# Designing a Minibinder Against a T9SS Sorting Domain

One arginine near the end of this target meets two acidic side chains of the binder at once. It belongs to a T9SS type A sorting domain-containing protein from a Flavobacteriales bacterium, and its partner is a 93-residue minibinder. Every structure and binding effect here is computed; none has been measured.

Target sequence: MKRTLPHLLRSVSLLSLLAISAPAFSGSGECKTTANMNVQCSRASALLQIHVGNCKKIGKVVMQITDTQGRVLYREEGKAMTGELVRRLDKGVFPRGTHTLTVVAKDFAITQRFTIE

Starting binder: QEIEELEKIFTEDDEYIYHMDLYREKDPDDPSKTIYEIDAYVYDKKDPSERVIYNGVYSMMDKLIKEGKTIEEAVEIIKEKIRKLIEEDEEEQ

Co-folded model of the target and the binder:
Amino acid sequence: MKRTLPHLLRSVSLLSLLAISAPAFSGSGECKTTANMNVQCSRASALLQIHVGNCKKIGKVVMQITDTQGRVLYREEGKAMTGELVRRLDKGVFPRGTHTLTVVAKDFAITQRFTIE
Amino acid sequence: QEIEELEKIFTEDDEYIYHMDLYREKDPDDPSKTIYEIDAYVYDKKDPSERVIYNGVYSMMDKLIKEGKTIEEAVEIIKEKIRKLIEEDEEEQ
């Protein structure tokens, strides 16, 4: 702790006699992973499967699927009540070709390409 | 490892509409075992924008079926869990 800006730090534990070696404030709750997304679009399946994982509640979310020209083919707004969102869509409602799935929440945004053959 | 849709269940109560899709797949780590999953897409009847409420109860179906519940019993239990999650989220507002 050699380069601390003293005017920015406000977290102090004053009541613990056992806090002699107190670490830096750890109020993060240990959620260090970034959000992740898995998009499955297998030829063998009629489903487009979307799985988003986050260590905290996802909350408000917007999902969009666009084509290569940026046209919105699908848009869904919602709220995920936990850190997990699973959405399964009928693959057949989308044209063949390359698409982009974008998922935007308060704490993250993930974009992933996929192809419908 | 193909996932199979078994049933689409459309149900409601006074406040919500439930679109529930029941799936079955083989466990990727043990192909002799079957995993059941349910997706629930929930719509609030008072929300004219038709925003989707996603829940995190996908694996509850497998647990309930393996405990001996019927599909109908499991669905009602899951709907109740979903309502509680919605209430808890609203109280955190």

That arginine is the target's Arg88, in salt bridges with the binder's Glu37 and Asp39. Nearby, the binder's Tyr54 covers the target's Val61, Met63, Gly78, Ala80 and Leu85 and hydrogen-bonds with Glu76. Farther along, the binder's Asp89 and Glu92 pair with target lysines. Each mutant below alters the working design, the best so far, and its mutations are kept only if it is predicted to bind better.

## 1. R51E, I53M and Y58N

What happens when a loop arginine becomes glutamate, a strand 4 isoleucine becomes methionine and a helix 1 tyrosine becomes asparagine? Predicted binding is improved, and all three mutations carry forward. Arg51 lay against the target's Glu77; Glu51 forms a salt bridge with Lys60 instead. Met53 still meets Met81. Asn58 keeps Val86 but loses Tyr58's contact with Glu84 and its hydrogen bond to Val86's backbone. The new charge pair may help, though the three effects can't be separated.

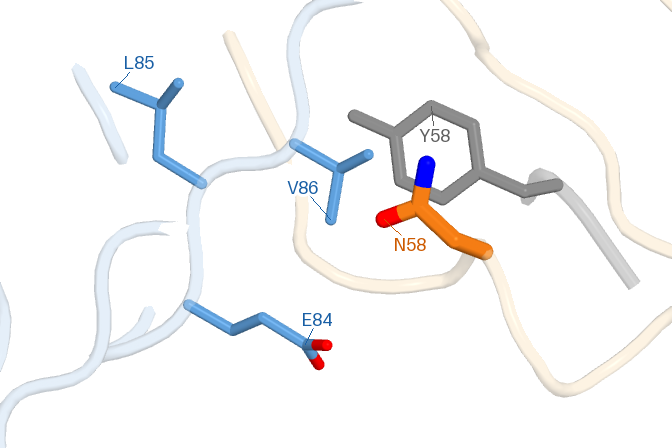
Y58N beside the target's Glu84, Leu85 and Val86, with the old side chain gray, the new one orange and the target blue. Each close-up shows one of several predicted models, with close polar atoms joined by dashes; a bond that most other predictions lack is treated as absent in the text.

## 2. Q1N and V52P

Can the binder's first residue become asparagine while Val52, in strand 4, becomes proline? Predicted affinity is lower, so the working design stands. Residue 1 has no steady target contact either way, and position 52 keeps its backbone pairing with the target's Lys79. Asp39 no longer packs against Arg88, though their salt bridge remains, and Tyr54 loses Met63. These small losses only partly account for the result.

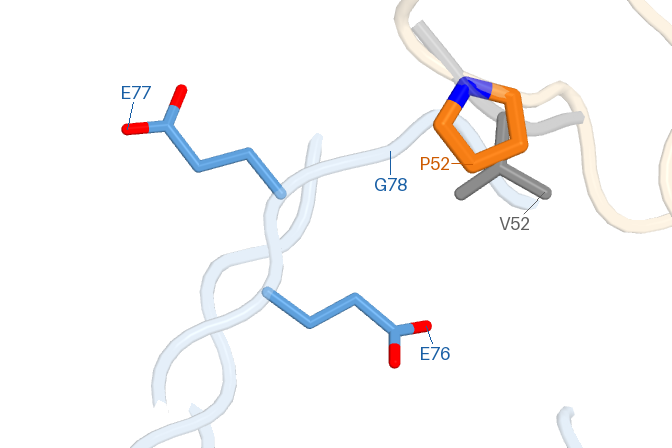
V52P beside the target's Glu76, Glu77 and Gly78.

## 3. V52P and Y54F

What if the same proline is joined by Y54F, which strips the hydroxyl from the strand 4 tyrosine? This mutant is less likely to bind, by the model, and is set aside. Phe54 keeps much of the packing, including the target's Val61, Ala80 and Leu85, but loses the hydrogen bond to Glu76 and the backbone pairing with Met81. Pro52 now has only slight contact with the target. The missing polar group may matter, but V52P clouds the comparison.

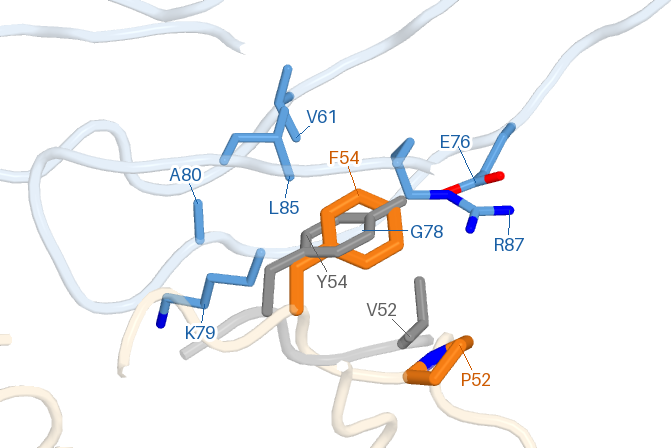
Y54F and V52P beside the target's Val61, Glu76, Gly78, Lys79, Ala80, Leu85 and Arg87.

## 4. Y41N, E51D and E92N

How do a smaller side chain in strand 3, a shorter acid in the loop and a neutral residue in helix 2 fare together? The predicted effect is strongly negative, and none is kept. Asn41 barely reaches the target's Arg87, which Tyr41 packed against and hydrogen-bonded. Asp51 loses Lys60 and ends up near the like-charged Glu77. Asn92 gives up Glu92's salt bridge with Lys57. Lost charge pairing is a likely contributor.

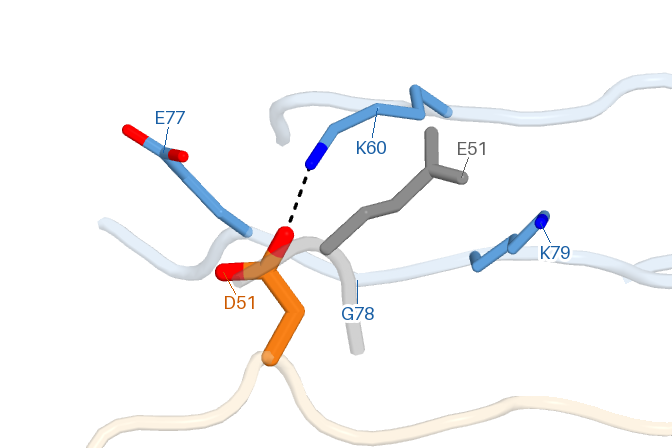
E51D beside the target's Lys60, Glu77, Gly78 and Lys79.

## 5. E50G, M53L and Y54W

Would a larger aromatic at position 54 do better, alongside a loop glycine and a strand 4 leucine? The combination is predicted to be deleterious, so the working design is unchanged. Residue 50 touches nothing before or after. Leu53 trades the target's Met81 for Lys79. Trp54 keeps the bond to Glu76 but loses Met63, Gly78, Lys79 and Ala80 while gaining Arg87. Glu51 also loses its salt bridge with Lys60. Tryptophan's bulk may suit this surface less well.

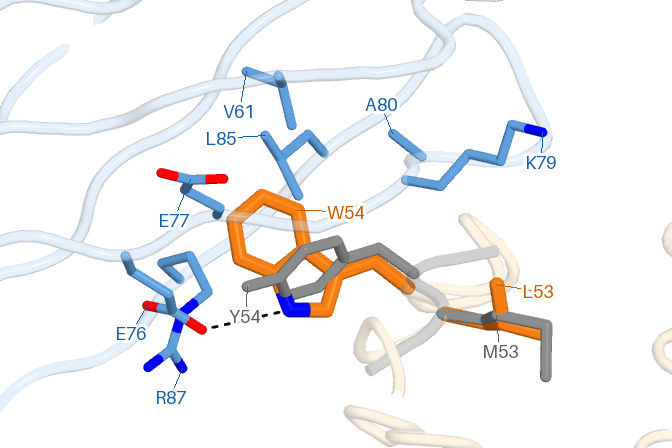
Y54W and M53L, with the old binder laid onto the new pose, beside the target's Val61, Glu76, Glu77, Lys79, Ala80, Leu85 and Arg87.

## 6. D39S, M53F and L85G

Can serine replace the strand 3 aspartate, with phenylalanine in strand 4 and glycine in helix 2? Predicted binding is greatly reduced, and the mutant is dropped. Ser39 manages a hydrogen bond to the target's Arg88 where Asp39 had a salt bridge. Phe53 keeps Met81 and adds Lys79. Gly85 loses the binder leucine's packing on Thr82. Serine carries no charge to answer the arginine, a plausible part of the cause.

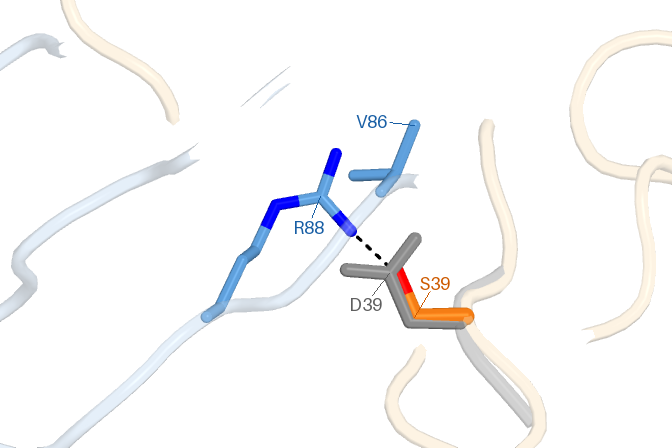
D39S, with the old binder laid onto the new pose, beside the target's Val86 and Arg88.

## 7. E88Y and D89Q

What if two neighboring acids in helix 2 become tyrosine and glutamine? The model makes this mutant much less likely to bind, and the acids stay. Residue 88 has no steady contact in either version. Asp89 forms salt bridges with the target's Lys57 and Lys79 and packs on Met81; Gln89 only grazes all three. Glu51 loses Lys60 too. Neutral glutamine can't replace the charge pairing, which probably counts against it.

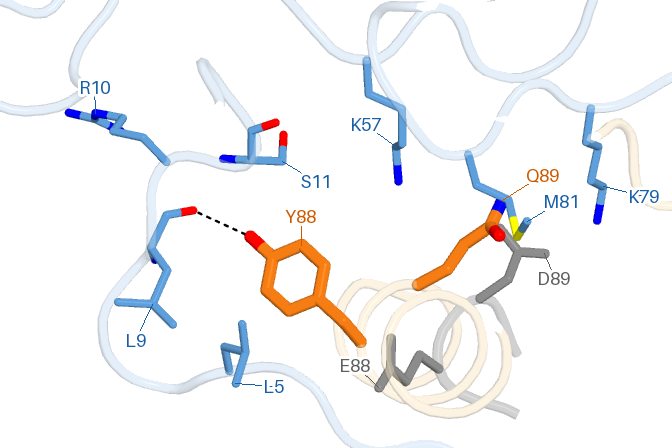
D89Q and E88Y beside the target's Leu5, Leu9, Arg10, Ser11, Lys57, Lys79 and Met81.

## 8. L85M and D89L

Could a greasy residue serve at position 89 instead, with methionine at 85 in the same helix? Predicted affinity is much lower, and neither mutation is adopted. Leu89 does pack on the target's Lys57 and Met81, but both salt bridges are gone. Met85 touches Thr82 only lightly. Packing seems a poor substitute for a negative charge facing lysines, although L85M may share the blame.

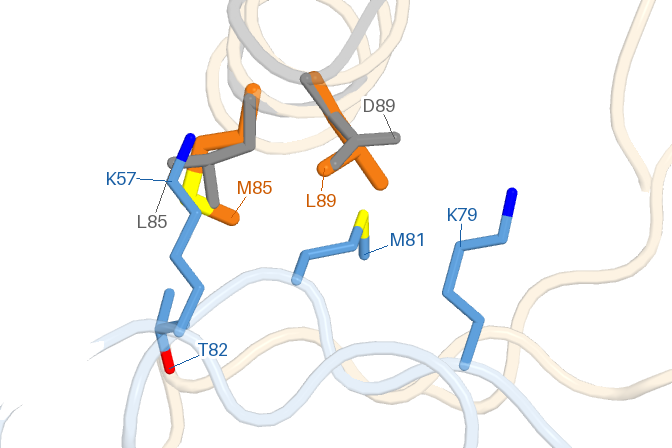
D89L and L85M beside the target's Lys57, Lys79, Met81 and Thr82.

## 9. Y54E and E91S

What does an acid do in place of Tyr54, with serine at position 91 in helix 2? The pair is predicted to be deleterious, and the tyrosine remains. Residue 91 touches nothing either way. Glu54 gains a salt bridge with the target's Arg87 but gives up the tyrosine's packing and sits near Glu76, a like charge. Glu51 loses Lys60 as the modelled binder shifts. Repulsion between the acids may offset the new pairing.

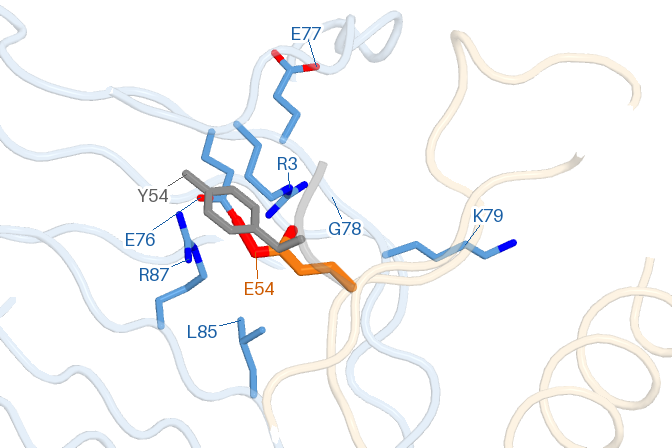
Y54E beside the target's Arg3, Glu76, Glu77, Gly78, Lys79, Leu85 and Arg87.

## 10. Y23F, Y41Q and Y54I

How much do three tyrosines, in strands 2, 3 and 4, matter when all are replaced? Predicted binding drops sharply, and all three are retained. Phe23 still packs on the target's Leu47 and Arg88, so little changes there. Gln41 loses the hydrogen bond to Arg87. Ile54 is left with slight contact at Met81, losing the bond to Glu76 and the backbone pairing. Isoleucine's smaller, nonpolar side chain is a likely weakness.

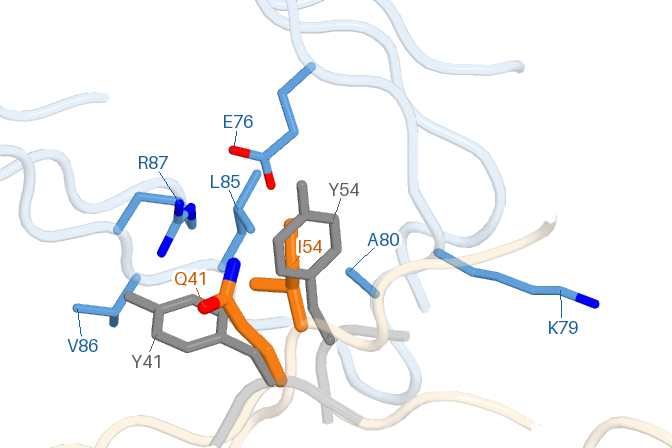
Y54I and Y41Q, with the old binder laid onto the new pose, beside the target's Glu76, Lys79, Ala80, Leu85, Val86 and Arg87.

## 11. E37R, V52L and L85Y

What follows from reversing a charge in strand 3 while enlarging Val52 and the helix 2 leucine? The predicted effect is negative, and the working design holds. Arg37 replaces a salt bridge with a like charge near the target's Arg88. Leu52 keeps the backbone pairing with Lys79 and adds Glu76, while Tyr85 still packs on Thr82. Repulsion between the arginines is the likeliest explanation, though E37R wasn't tried alone.

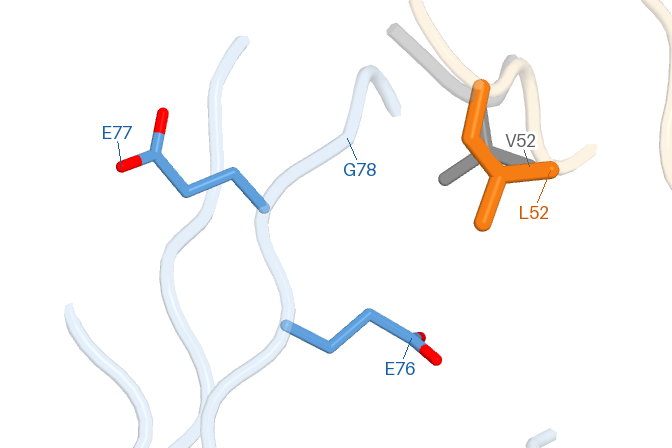
V52L beside the target's Glu76, Glu77 and Gly78.

## 12. V52A, N58E and E88R

Will a smaller strand residue and two charge changes in the helices be tolerated? Not by the model, which predicts a strongly deleterious effect; all three are discarded. Ala52 keeps its backbone pairing with the target's Lys79. Glu58 still packs on Val86 but brings a negative charge near Glu84. The binder's new Arg88 barely meets Met81. The clash of like charges at position 58 may contribute.

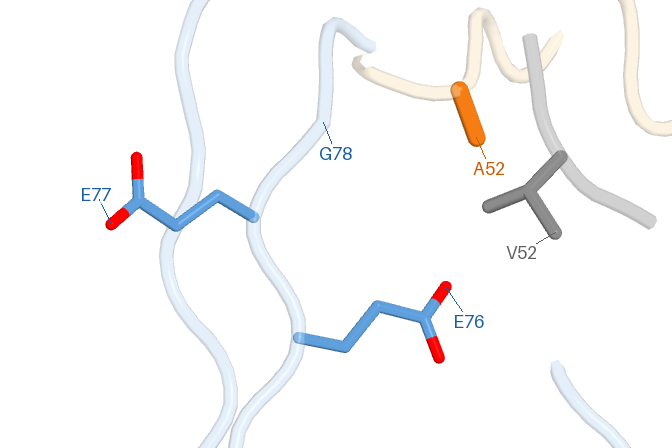
V52A beside the target's Glu76, Glu77 and Gly78.

## 13. Y41V, E91S and E92A

Can strand 3 accept valine while helix 2 sheds two acids? Predicted affinity falls a long way, and the working design is kept. Val41 loses the hydrogen bond to the target's Arg87 and most of the contact. Ala92 has nothing to pair with Lys57, and residue 91 again touches nothing. Met53 also loses Met81. Losing Glu92's charge may be part of the reason.

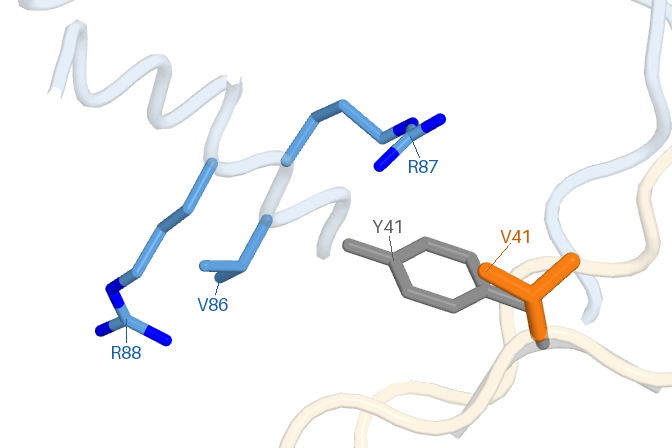
Y41V beside the target's Val86, Arg87 and Arg88.

## 14. N55F and K81E

What if Asn55, in strand 4, becomes phenylalanine and Lys81, in helix 2, becomes glutamate? This mutant is more likely to bind, by the model, and both mutations join the working design. Asn55 had only slight contact with the target's Met81 and Thr82; Phe55 packs on Met81. Residue 81 of the binder touches nothing either way. Tyr54 gains Arg87, while Tyr41 loses it. A nonpolar aromatic beside methionine plausibly helps, though K81E's share is unknown.

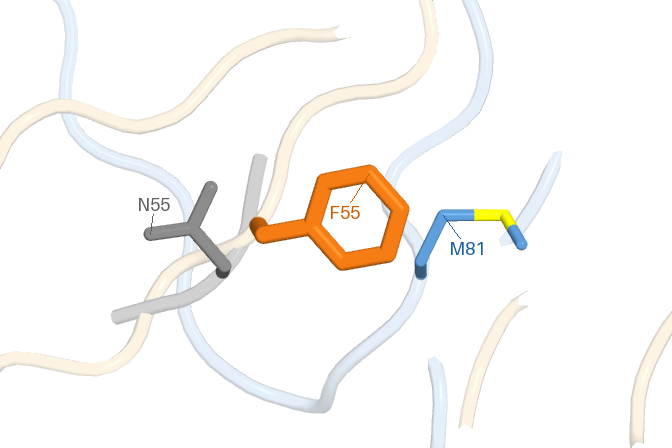
N55F beside the target's Met81.

## 15. D39E, Y54T and D62W

Does a longer acid at position 39 work alongside threonine at 54 and tryptophan in helix 1? Predicted binding is reduced, and the mutations go no further. Glu39 keeps the salt bridge with the target's Arg88 and adds one with Arg87. Thr54 retains only backbone pairing, losing all the tyrosine's packing and its bond to Glu76. Trp62 has no steady contact. Threonine is probably too small to replace the tyrosine.

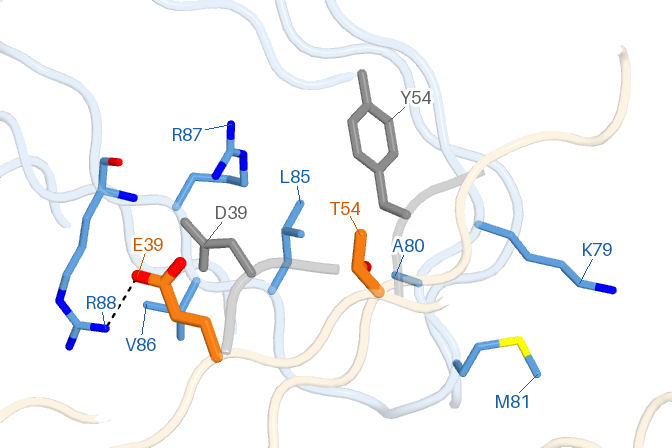
Y54T and D39E beside the target's Lys79, Ala80, Met81, Leu85, Val86, Arg87 and Arg88.

## 16. M53Q, Y54R and G56Q

Can strand 4 and the loop after it take on more polar side chains? The model predicts much weaker binding, and the working design stays put. Gln53 loses its packing on the target's Met81. Arg54 packs there instead, abandoning Glu76 and the tyrosine's other partners. Gln56 loses Gly56's backbone bonds with Thr82 and Glu84. Swapping an aromatic for a charged chain is a plausible fault, but three changes overlap.

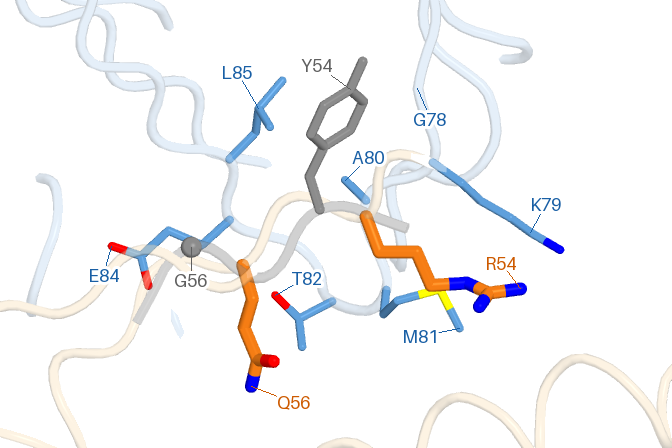
Y54R and G56Q beside the target's Gly78, Lys79, Ala80, Met81, Thr82, Glu84 and Leu85.

## 17. V52A and G56Y

What if the loop glycine becomes a tyrosine, with alanine at position 52? The predicted effect is strongly negative, and neither mutation is kept. The modelled binder sits differently on the target. Tyr56 takes over Tyr54's partners, including Glu76, Leu85 and Arg87, while Ala52 loses its pairing with Lys79. Such rich contacts at Tyr56 don't explain the poor result; the cost may lie elsewhere in the altered fit.

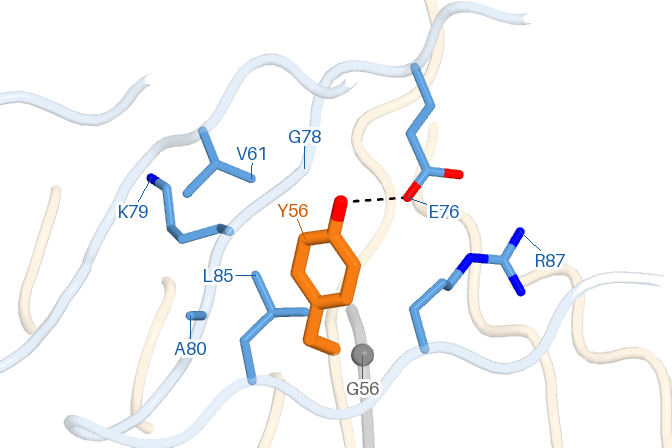
G56Y, with the old binder laid onto the new pose, beside the target's Val61, Glu76, Gly78, Lys79, Ala80, Leu85 and Arg87.

## The design that comes out ahead

The best design overall is mutant 14, carrying R51E, I53M, Y58N, N55F and K81E. Its predicted affinity is much higher than the starting binder's.

Final binder: QEIEELEKIFTEDDEYIYHMDLYREKDPDDPSKTIYEIDAYVYDKKDPSEEVMYFGVNSMMDKLIKEGKTIEEAVEIIKEEIRKLIEEDEEEQ

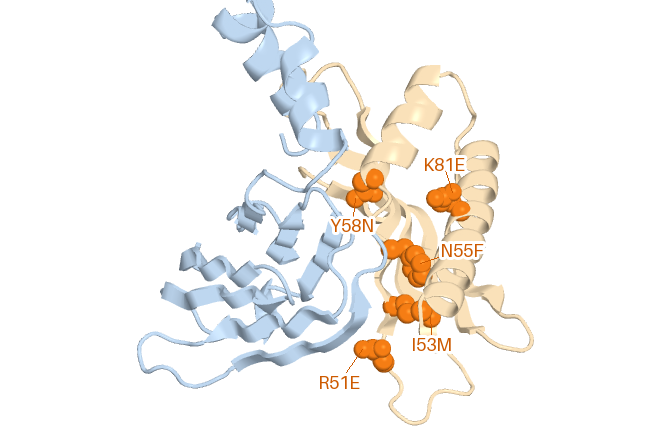
The whole final complex, with the target pale blue, the binder pale orange and the side chains that differ from the start as orange spheres.

## What this target wants from a binder

The predictions favor acids facing the target's basic residues: Glu37 and Asp39 toward Arg88, Glu51 toward Lys60, and Asp89 and Glu92 toward Lys57, with Asp89 also reaching Lys79. Neutral replacements at 39, 89 and 92 appear only in mutants predicted to be worse, as does the shorter acid at 51.

They also favor tyrosine at 54, which combines broad packing with a hydrogen bond to Glu76. Phenylalanine, tryptophan, isoleucine, threonine, glutamate and arginine all sit in losing mutants, though always beside other mutations. Near Met81, nonpolar Met53 and Phe55 look suitable. Gly56 seems best left alone, as both larger replacements come with steep predicted losses.

Things to avoid are a positive charge near Arg88 and extra negative charge near Glu76, Glu77 or Glu84. Tyr41 is less clear: its replacements all fare badly in combination, yet the final design shows no steady contact there. Since almost every mutant combines changes, these are leanings to test one mutation at a time.